Minibinder design against a cysteine hydrolase

The target was a cysteine hydrolase from Pseudomonadota.

Target sequence: MKRALLIIDVQYALFDIPPEPDQATEVINHLNQLSEKARQQHAPVIFVQHEDDDFIAYQSQNWQLDKRLIQRDGDYYIRKTTPDSFYKTNLNELLTKLGVTDLVIAGYASEYCVDTTVRKAASLKYNVILASDAHTTHDKPHLTAQQIRKHHTMTLSTMMSFDATIEAKLTKDITFE

Starting binder, the first template: SEEERDIELLNELIAIVAKIKLYGLDVSEEGIDEMIAKAEKLLEKGVDPELTRKVIERLKSFQ

Predicted complex (target, then binder):
């Protein structure tokens, strides 16, 4: 069993420019606890960055990772254009090369890129741990961000029909050993 | 400088458009009107006209 940390779309446009997603500062702190724990336990840390030609252009300020995220030499970076971090990216190739079997998944947005990537990872037979206090989103007209975060944690972690497992854990309960 | 402030404002408008378009951010009709007015002023000043026009078009589509 080898775990990697996947941090999805924690980027300047989405976090630094108001309005911030729910509990942005707390989520960033949890992400940094996870990434430092992963590095100390020799697990890969992978940042995924979403890009869109018009509005989150590659290498623009809006595309950059949130400046509060801790980055280290040896971290990995994946570019994507859909909510699915695997679709038309080299993520699966990278994970295979690294011998990864399990993914700790966190980031933004709970109901979009996080949800889509969790489901795709499970379908590809990665065991998933969703970091329940390290994914977030914005309020929507029909639900608060808090309701969305809870709903998606609950929905994803109770899916039982994949060959792989999906669990939800708090940051403090996640290890990379 | 004024140019730096104008570029930063454009980036802010782009980021809000992205959150609305890609992630369903809820913004009031008044908020959209204010952003259109700001973008129209940037267009008058010649700040990245092609991109600024796209921002205006997208903001209007949310109404």
């Amino acid at each position: 069993m080898k775990r990697a940390l996947l941090i999805i779309d924690v980027q300047y446009a989405l976090f630094d420019i108001p309005p911030e997603p729910d509990q942005a500062t707390e989520v960033i702190n949890h992400l940094n606890q996870l990434s430092e724990k992963a590095r100390q336990q020799h697990a890969p840390v992978i940042f995924v960055q979403h890009e869109d030609d018009d509005f989150i252009a590659y290498q623009s300020q809006n595309w950059q990772l949130d400046k509060r995220l801790i980055q280290r030499d040896g971290d990995y970076y994946i570019r994507k254009t859909t909510p699915d971090s695997f679709y038309k990216t080299n993520l699966n190739e990278l994970l295979t090369k690294l011998g990864v079997t399990d993914l700790v998944i966190a980031g933004y947005a709970s109901e979009y890129c996080v949800d889509t990537t969790v489901r795709k990872a499970a379908s590809l037979k990665y065991n998933v741990i969703l970091a329940s206090d390290a994914h977030t989103t914005h309020d929507k007209p029909h639900l608060t961000a808090q309701q969305i975060r809870k709903h998606h944690t609950m929905t994803l972690s109770t899916m039982m029909s994949f060959d792989a497992t999906i669990e939800a854990k708090l940051t403090k309960d996640i290890t990379f050993e | 400088s004024e140019e730096e402030r104008d570029i930063e404002l454009l980036n802010e408008l782009i980021a809000i458009v992205a959150k609305i378009k890609l992630y369903g951010l809820d913004v009031s009709e008044e908020g959209i009107d204010e952003m259109i007015a700001k973008a129209e002023k940037l267009l008058e000043k010649g700040v990245d006209p092609e991109l600024t026009r796209k921002v205006i078009e997208r903001l209007k589509s949310f109404q």

All structures and binding outcomes below were predicted by computer, not measured.

Trial 1. V17->I/L25->Q was expected to weaken the complex greatly, and the variant had no reliable placement on the target. In the template, V17 on binder helix 1 lay against target F55, and L25, in the following loop, rested on target P19 and H138. Isoleucine added bulk at the first site, while glutamine put a polar amide against two rings at the second. Either could have been responsible.

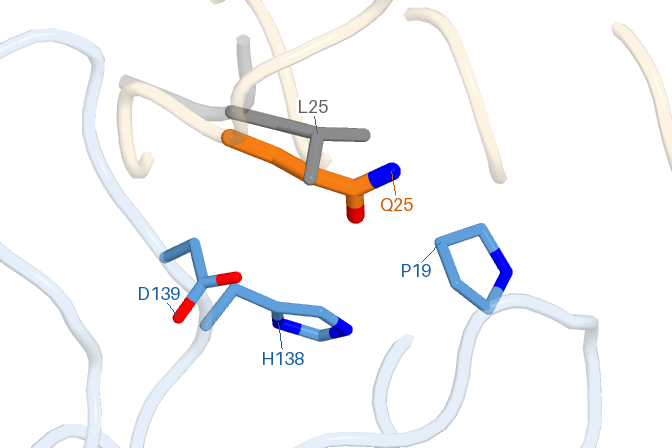
L25->Q with target P19, H138 and D139, showing the old side chain in gray, the new one in orange and target residues in blue. The close-ups each come from a single predicted structure, whose polar contacts are dashed; some don't hold up in repeat predictions, and the text doesn't count them.

Trial 2. In silico, I14->V/V17->M left affinity about the same, and the template was kept. Both helix 1 positions touched target F55 before and after, suggesting that this aromatic ring accepted nonpolar partners of different sizes. Binder K21 lost its salt bridge to target D52 and binder Y23 its contact with target C113, at no evident net cost.

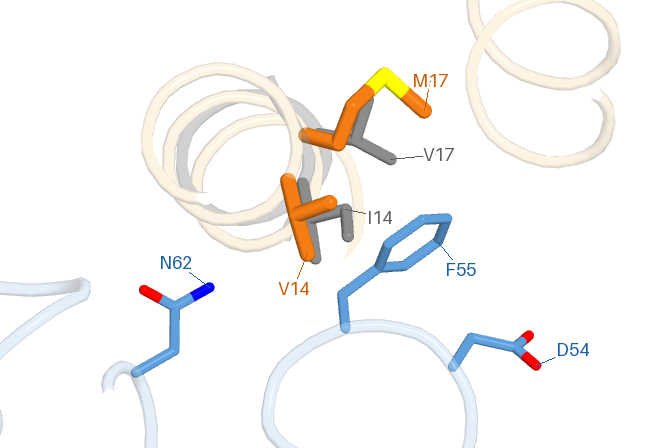
I14->V/V17->M with target D54, F55 and N62.

Trial 3. The predicted effect of K19->A/R58->Q on binding was strongly negative, with no dependable complex. Binder K19, on helix 1, had hydrogen-bonded to the backbone of target A13, I17 and P19 while lying against target L14. Alanine has neither the reach nor the donor group for this, a plausible cause of the loss. However, binder R58 on helix 3, which had leaned on target F55, was shortened at the same time.

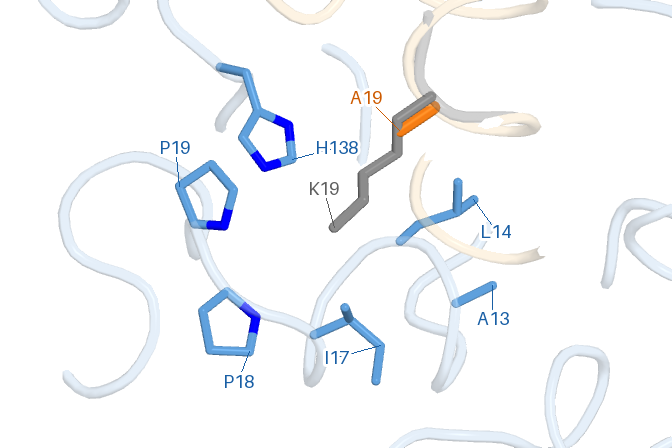
K19->A with target A13, L14, I17, P18, P19 and H138.

Trial 4. The N11->W/K19->H variant was computed to be much poorer and found no convincing position. Binder N11, on helix 1, had only grazed target I17, Q61 and N62, and tryptophan put a large ring at that polar margin. Histidine, shorter than lysine and mostly uncharged, may have been unable to reach the target backbone oxygens from position 19.

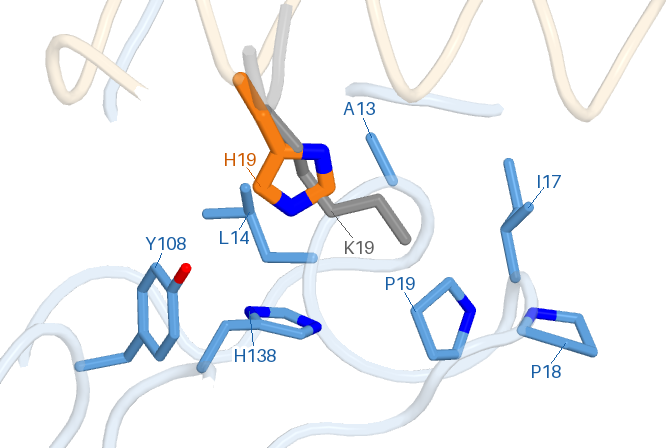
K19->H with target A13, L14, I17, P18, P19, Y108 and H138.

Trial 5. The K19->R/K21->R variant, modelled with the target, seemed a far weaker binder, and its placement was uncertain. Binder K19 had supplied the hydrogen bonds to the target backbone, while K21, also on helix 1, had paired with target D52 and touched target F55. Both swaps preserved positive charge, so charge alone was evidently insufficient. The broader arginine tip may have fitted poorly at one site, but this trial could not show which.

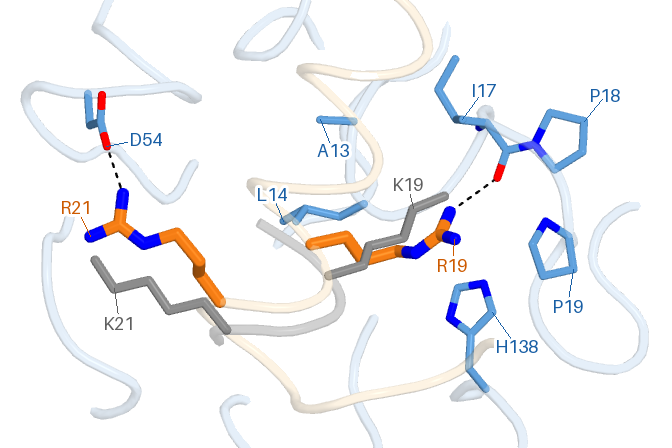
K19->R/K21->R with target A13, L14, I17, P18, P19, D54 and H138.

Trial 6. Between the template and the I14->E/Y23->D variant, the template was by far the better predicted binder, and the variant had no trustworthy fit. Binder Y23, at the end of helix 1, had nestled among target L14, Y108, A109, Y112 and C113, with a backbone hydrogen bond to target K140. Aspartate replaced its ring with a short charged group, while glutamate brought another charge to the position facing target F55. Both probably suited these largely nonpolar surroundings badly.

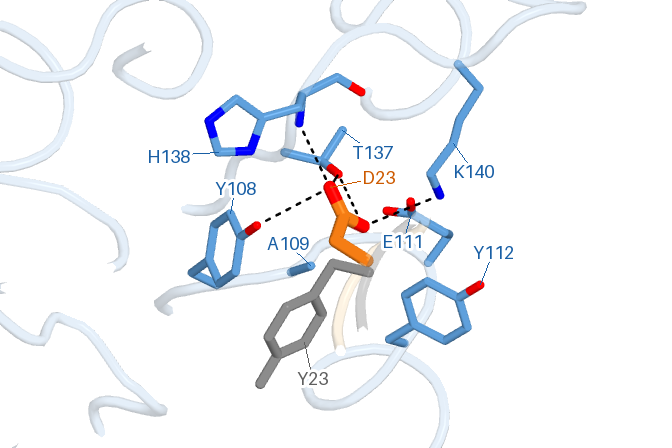
Y23->D with target Y108, A109, E111, Y112, T137, H138 and K140.

Trial 7. A18->R/Y23->F was expected to weaken the complex severely, and no credible arrangement emerged. Binder A18, on helix 1, had sat against target I56, where arginine may have lacked room. Phenylalanine kept the ring of binder Y23 but dropped its hydroxyl. The paired swaps left it open whether that smaller change mattered.

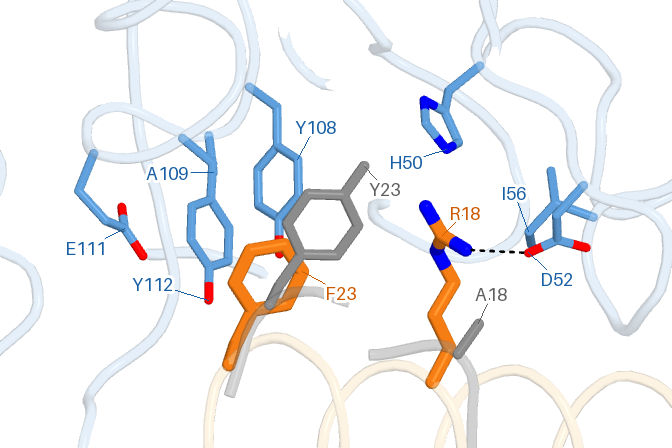
A18->R/Y23->F with target H50, D52, I56, Y108, A109, E111 and Y112.

Trial 8. In silico, N11->S/K21->P lowered affinity sharply and left the binding geometry unresolved. Serine shortened binder N11, which had little contact to lose. Proline removed the charge that had paired binder K21 with target D52, and it lacks the backbone NH that a helix needs. Distortion of helix 1 was a reasonable, though untested, explanation.

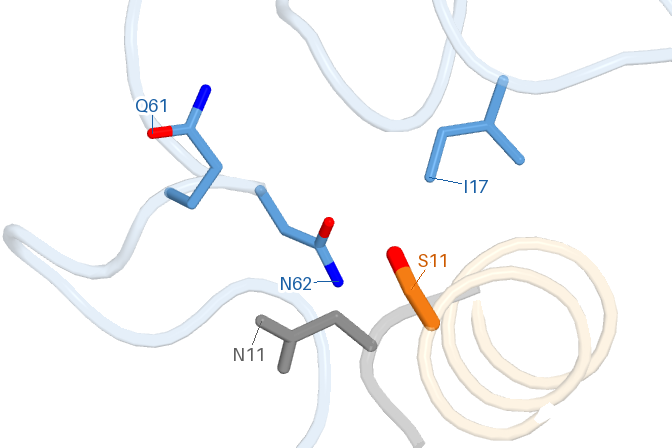
N11->S with target I17, Q61 and N62.

Trial 9. The predicted effect of V17->N/G24->Q on binding was negative. Binder G24, in the loop after helix 1, had scarcely reached target Y112 and K140, whereas glutamine lay against Y112 and hydrogen-bonded to it. Asparagine at 17 still touched target F55. Binder A18 gained contact with target F55 and binder R58 with target D54, but the K21 salt bridge and the Y23 contact with target C113 disappeared. Trial 2 had absorbed those same two losses, so a polar amide against F55, or the loss of glycine's flexibility, seemed a likelier cost.

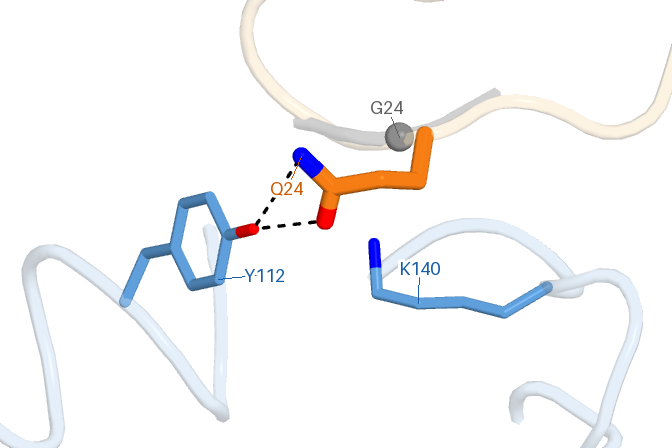
G24->Q with target Y112 and K140.

Trial 10. The E12->Q/L22->D variant was computed to be much better and became the template. Both helix 1 positions had previously made only marginal contact. Glutamine at 12 now rested on target I17, perhaps more comfortably without a charge. Where leucine at 22 had skimmed target H50, I56 and Y112, aspartate hydrogen-bonded to H50, although it also sat near the like charge of target D52. Binder A18 picked up target F55, and binder Y23 lost touch with target Y112. The new hydrogen bond may have outweighed the repulsion, but neither swap was tested alone.

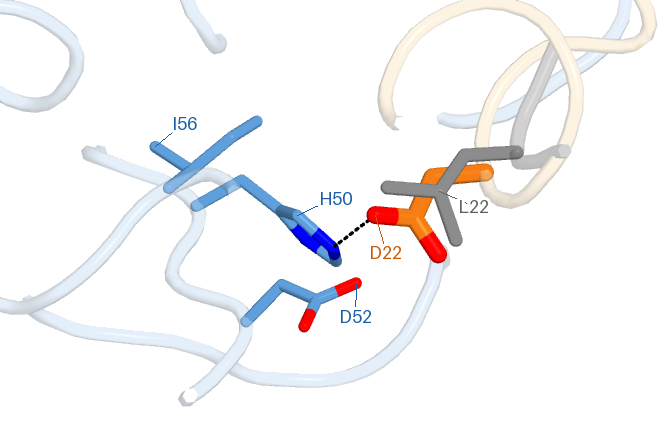
L22->D with target H50, D52 and I56.

Trial 11. The K19->A/D22->F variant, modelled with the target, appeared much weaker than the new template and had no reliable placement. Alanine could not maintain the hydrogen bonds from binder K19 to the backbone of target I17 and P19. Phenylalanine at 22 removed the charge near target D52, but also the acceptor for target H50. Losing two polar anchors together probably mattered more than relieving that repulsion.

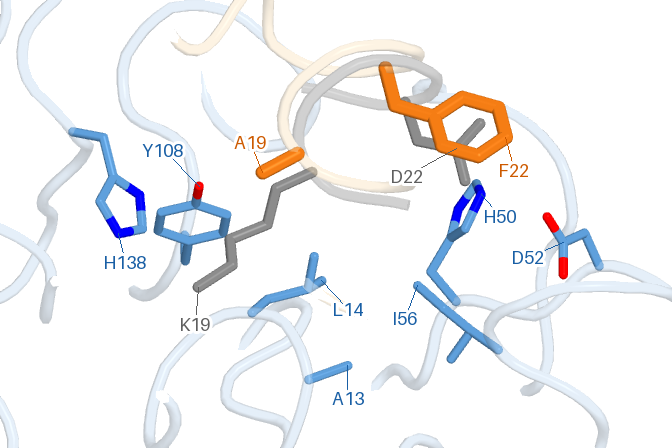
K19->A/D22->F with target A13, L14, H50, D52, I56, Y108 and H138.

Trial 12. Between the template and the A15->F/R58->M variant, the predictions strongly preferred the template, and the variant gave no convincing complex. Binder A15, on helix 1, had fitted against target A13 and I17, where a phenyl ring might have forced the surfaces apart. Methionine at 58 offered a flexible chain to target F55 but lacked arginine's charged tip.

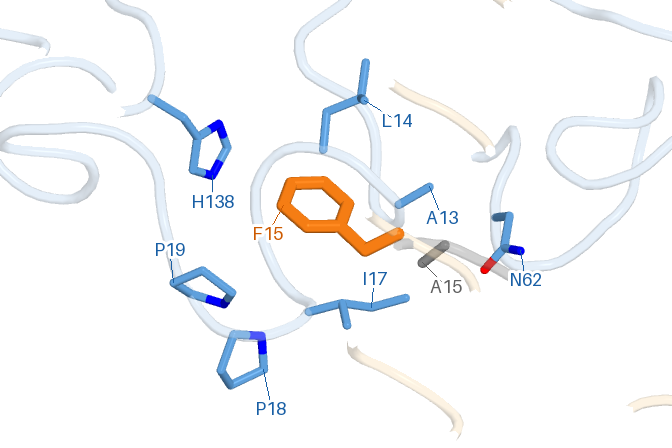
A15->F with target A13, L14, I17, P18, P19, N62 and H138.

Trial 13. V55->F/R58->L was expected to weaken the complex greatly. Binder V55, on helix 3, had hardly reached target F55, and phenylalanine closed that gap. Leucine at 58 kept contact with the same target ring, while binder N11 lost a hydrogen bond to target N62. These small contact changes did not explain so large a drop. This was the third poor result involving loss of binder R58, though always alongside another swap.

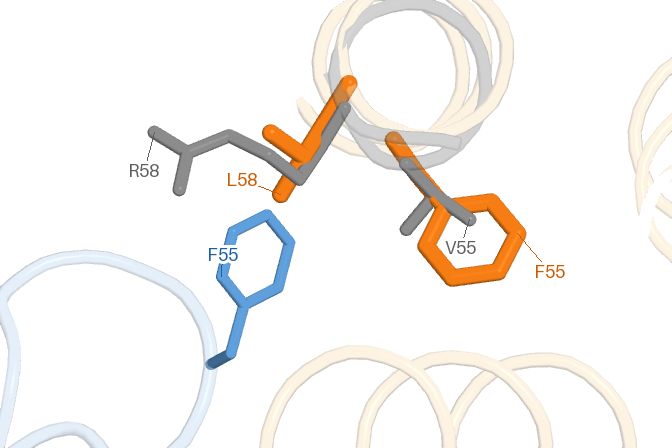
V55->F/R58->L with target F55.

Trial 14. In silico, A15->W/Y23->I lowered affinity steeply, leaving no dependable fit. In this template, binder Y23 hydrogen-bonded to target D9 and touched target L14, Y108 and C113. Isoleucine offered neither its ring nor its hydroxyl. Tryptophan at 15 may also have crowded target A13 and I17, as suspected for phenylalanine.

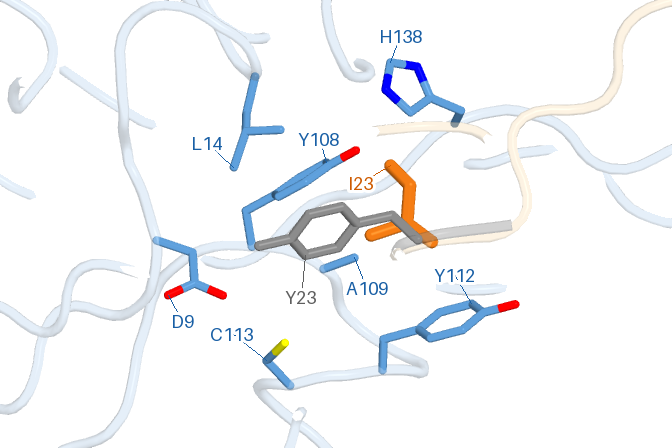
Y23->I, with the variant laid onto the template's pose, near target D9, L14, Y108, A109, Y112, C113 and H138.

Trial 15. The predicted effect of I14->A/K19->R on binding was positive, and the variant became the template. Arginine retained lysine's contact with target L14 and its hydrogen bonds to the backbone of target I17 and P19. With its additional donors, it also bonded to the backbone of target A13 and to target H138. Alanine at 14 still touched target F55, now joined by binder K54 and V55. Binder N11 exchanged its hydrogen bond to target N62 for a backbone one, while binder A18 lost target F55 and binder L25 lost target P19. The richer arginine network plausibly helped, though alanine may have contributed. In hindsight, the drop in trial 5 pointed toward K21->R or the earlier template.

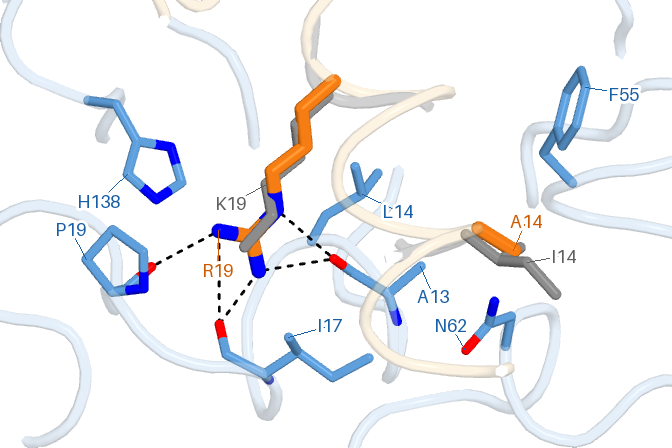
I14->A/K19->R with target A13, L14, I17, P19, F55, N62 and H138.

Trial 16. The N11->W/G24->I variant was computed to be much poorer, and the template was kept. Tryptophan preserved the backbone hydrogen bond to target N62 and lay against target S60 and N62. Isoleucine at 24 only brushed target K140 and P141. Binder Y23 gained contact with target Y112 and binder L51 with target F55. However, binder A15 left target I17, and the hydrogen bonds from binder R19 to target H138 and binder D22 to target H50 were lost. The added bulk may have shifted helix 1 off these anchors.

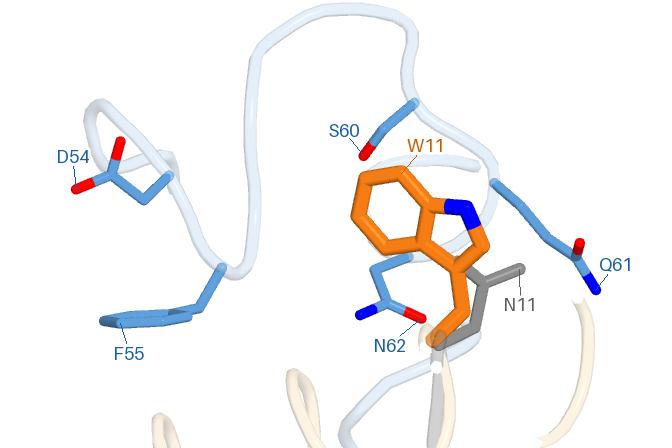
N11->W with target D54, F55, S60, Q61 and N62.

The best design was that of trial 15, carrying E12->Q/I14->A/K19->R/L22->D. It was predicted to bind far better than the start, with a confidently modelled interface.

Final binder: SEEERDIELLNQLAAIVARIKDYGLDVSEEGIDEMIAKAEKLLEKGVDPELTRKVIERLKSFQ

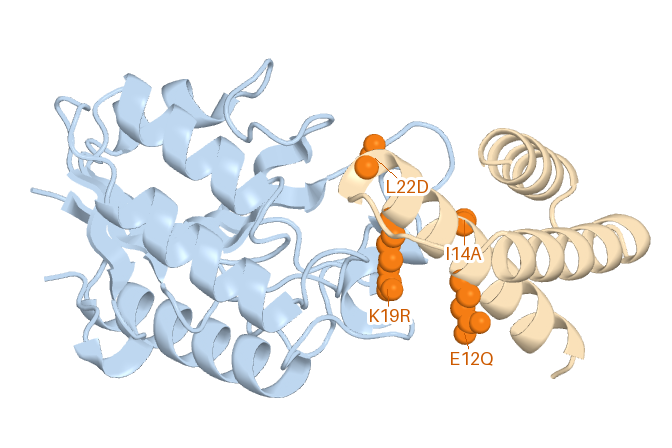
The whole final complex, with the target in pale blue, the binder in pale orange and side chains that differ from the start as orange spheres.

The predictions favored an interface carried mainly by binder helix 1, although the paired swaps make each positional preference an inference. Position 19 called for a long, positive donor reaching the backbone of target A13, I17 and P19, with arginine also engaging target H138. Position 23 suited tyrosine, bonding to target D9 with its ring among target L14, H50, Y108, A109 and C113. The best design also used aspartate at 22 for target H50, neutral glutamine at 12 against target I17, and lysine at 21 for target D52.

Around target F55, the predictions favored small or moderate nonpolar side chains at binder 14 and 17, supported by K54, V55 and R58 on helix 3, with K54 also pairing with target D54. They disfavored variants with bulk in place of binder A15, A18, N11 or G24, polar groups at 14, 17 or 25, proline in helix 1, a shorter side chain at 19, or any tested replacement of Y23 or R58. Extra peripheral contacts brought no predicted benefit when the central hydrogen bonds were lost with them.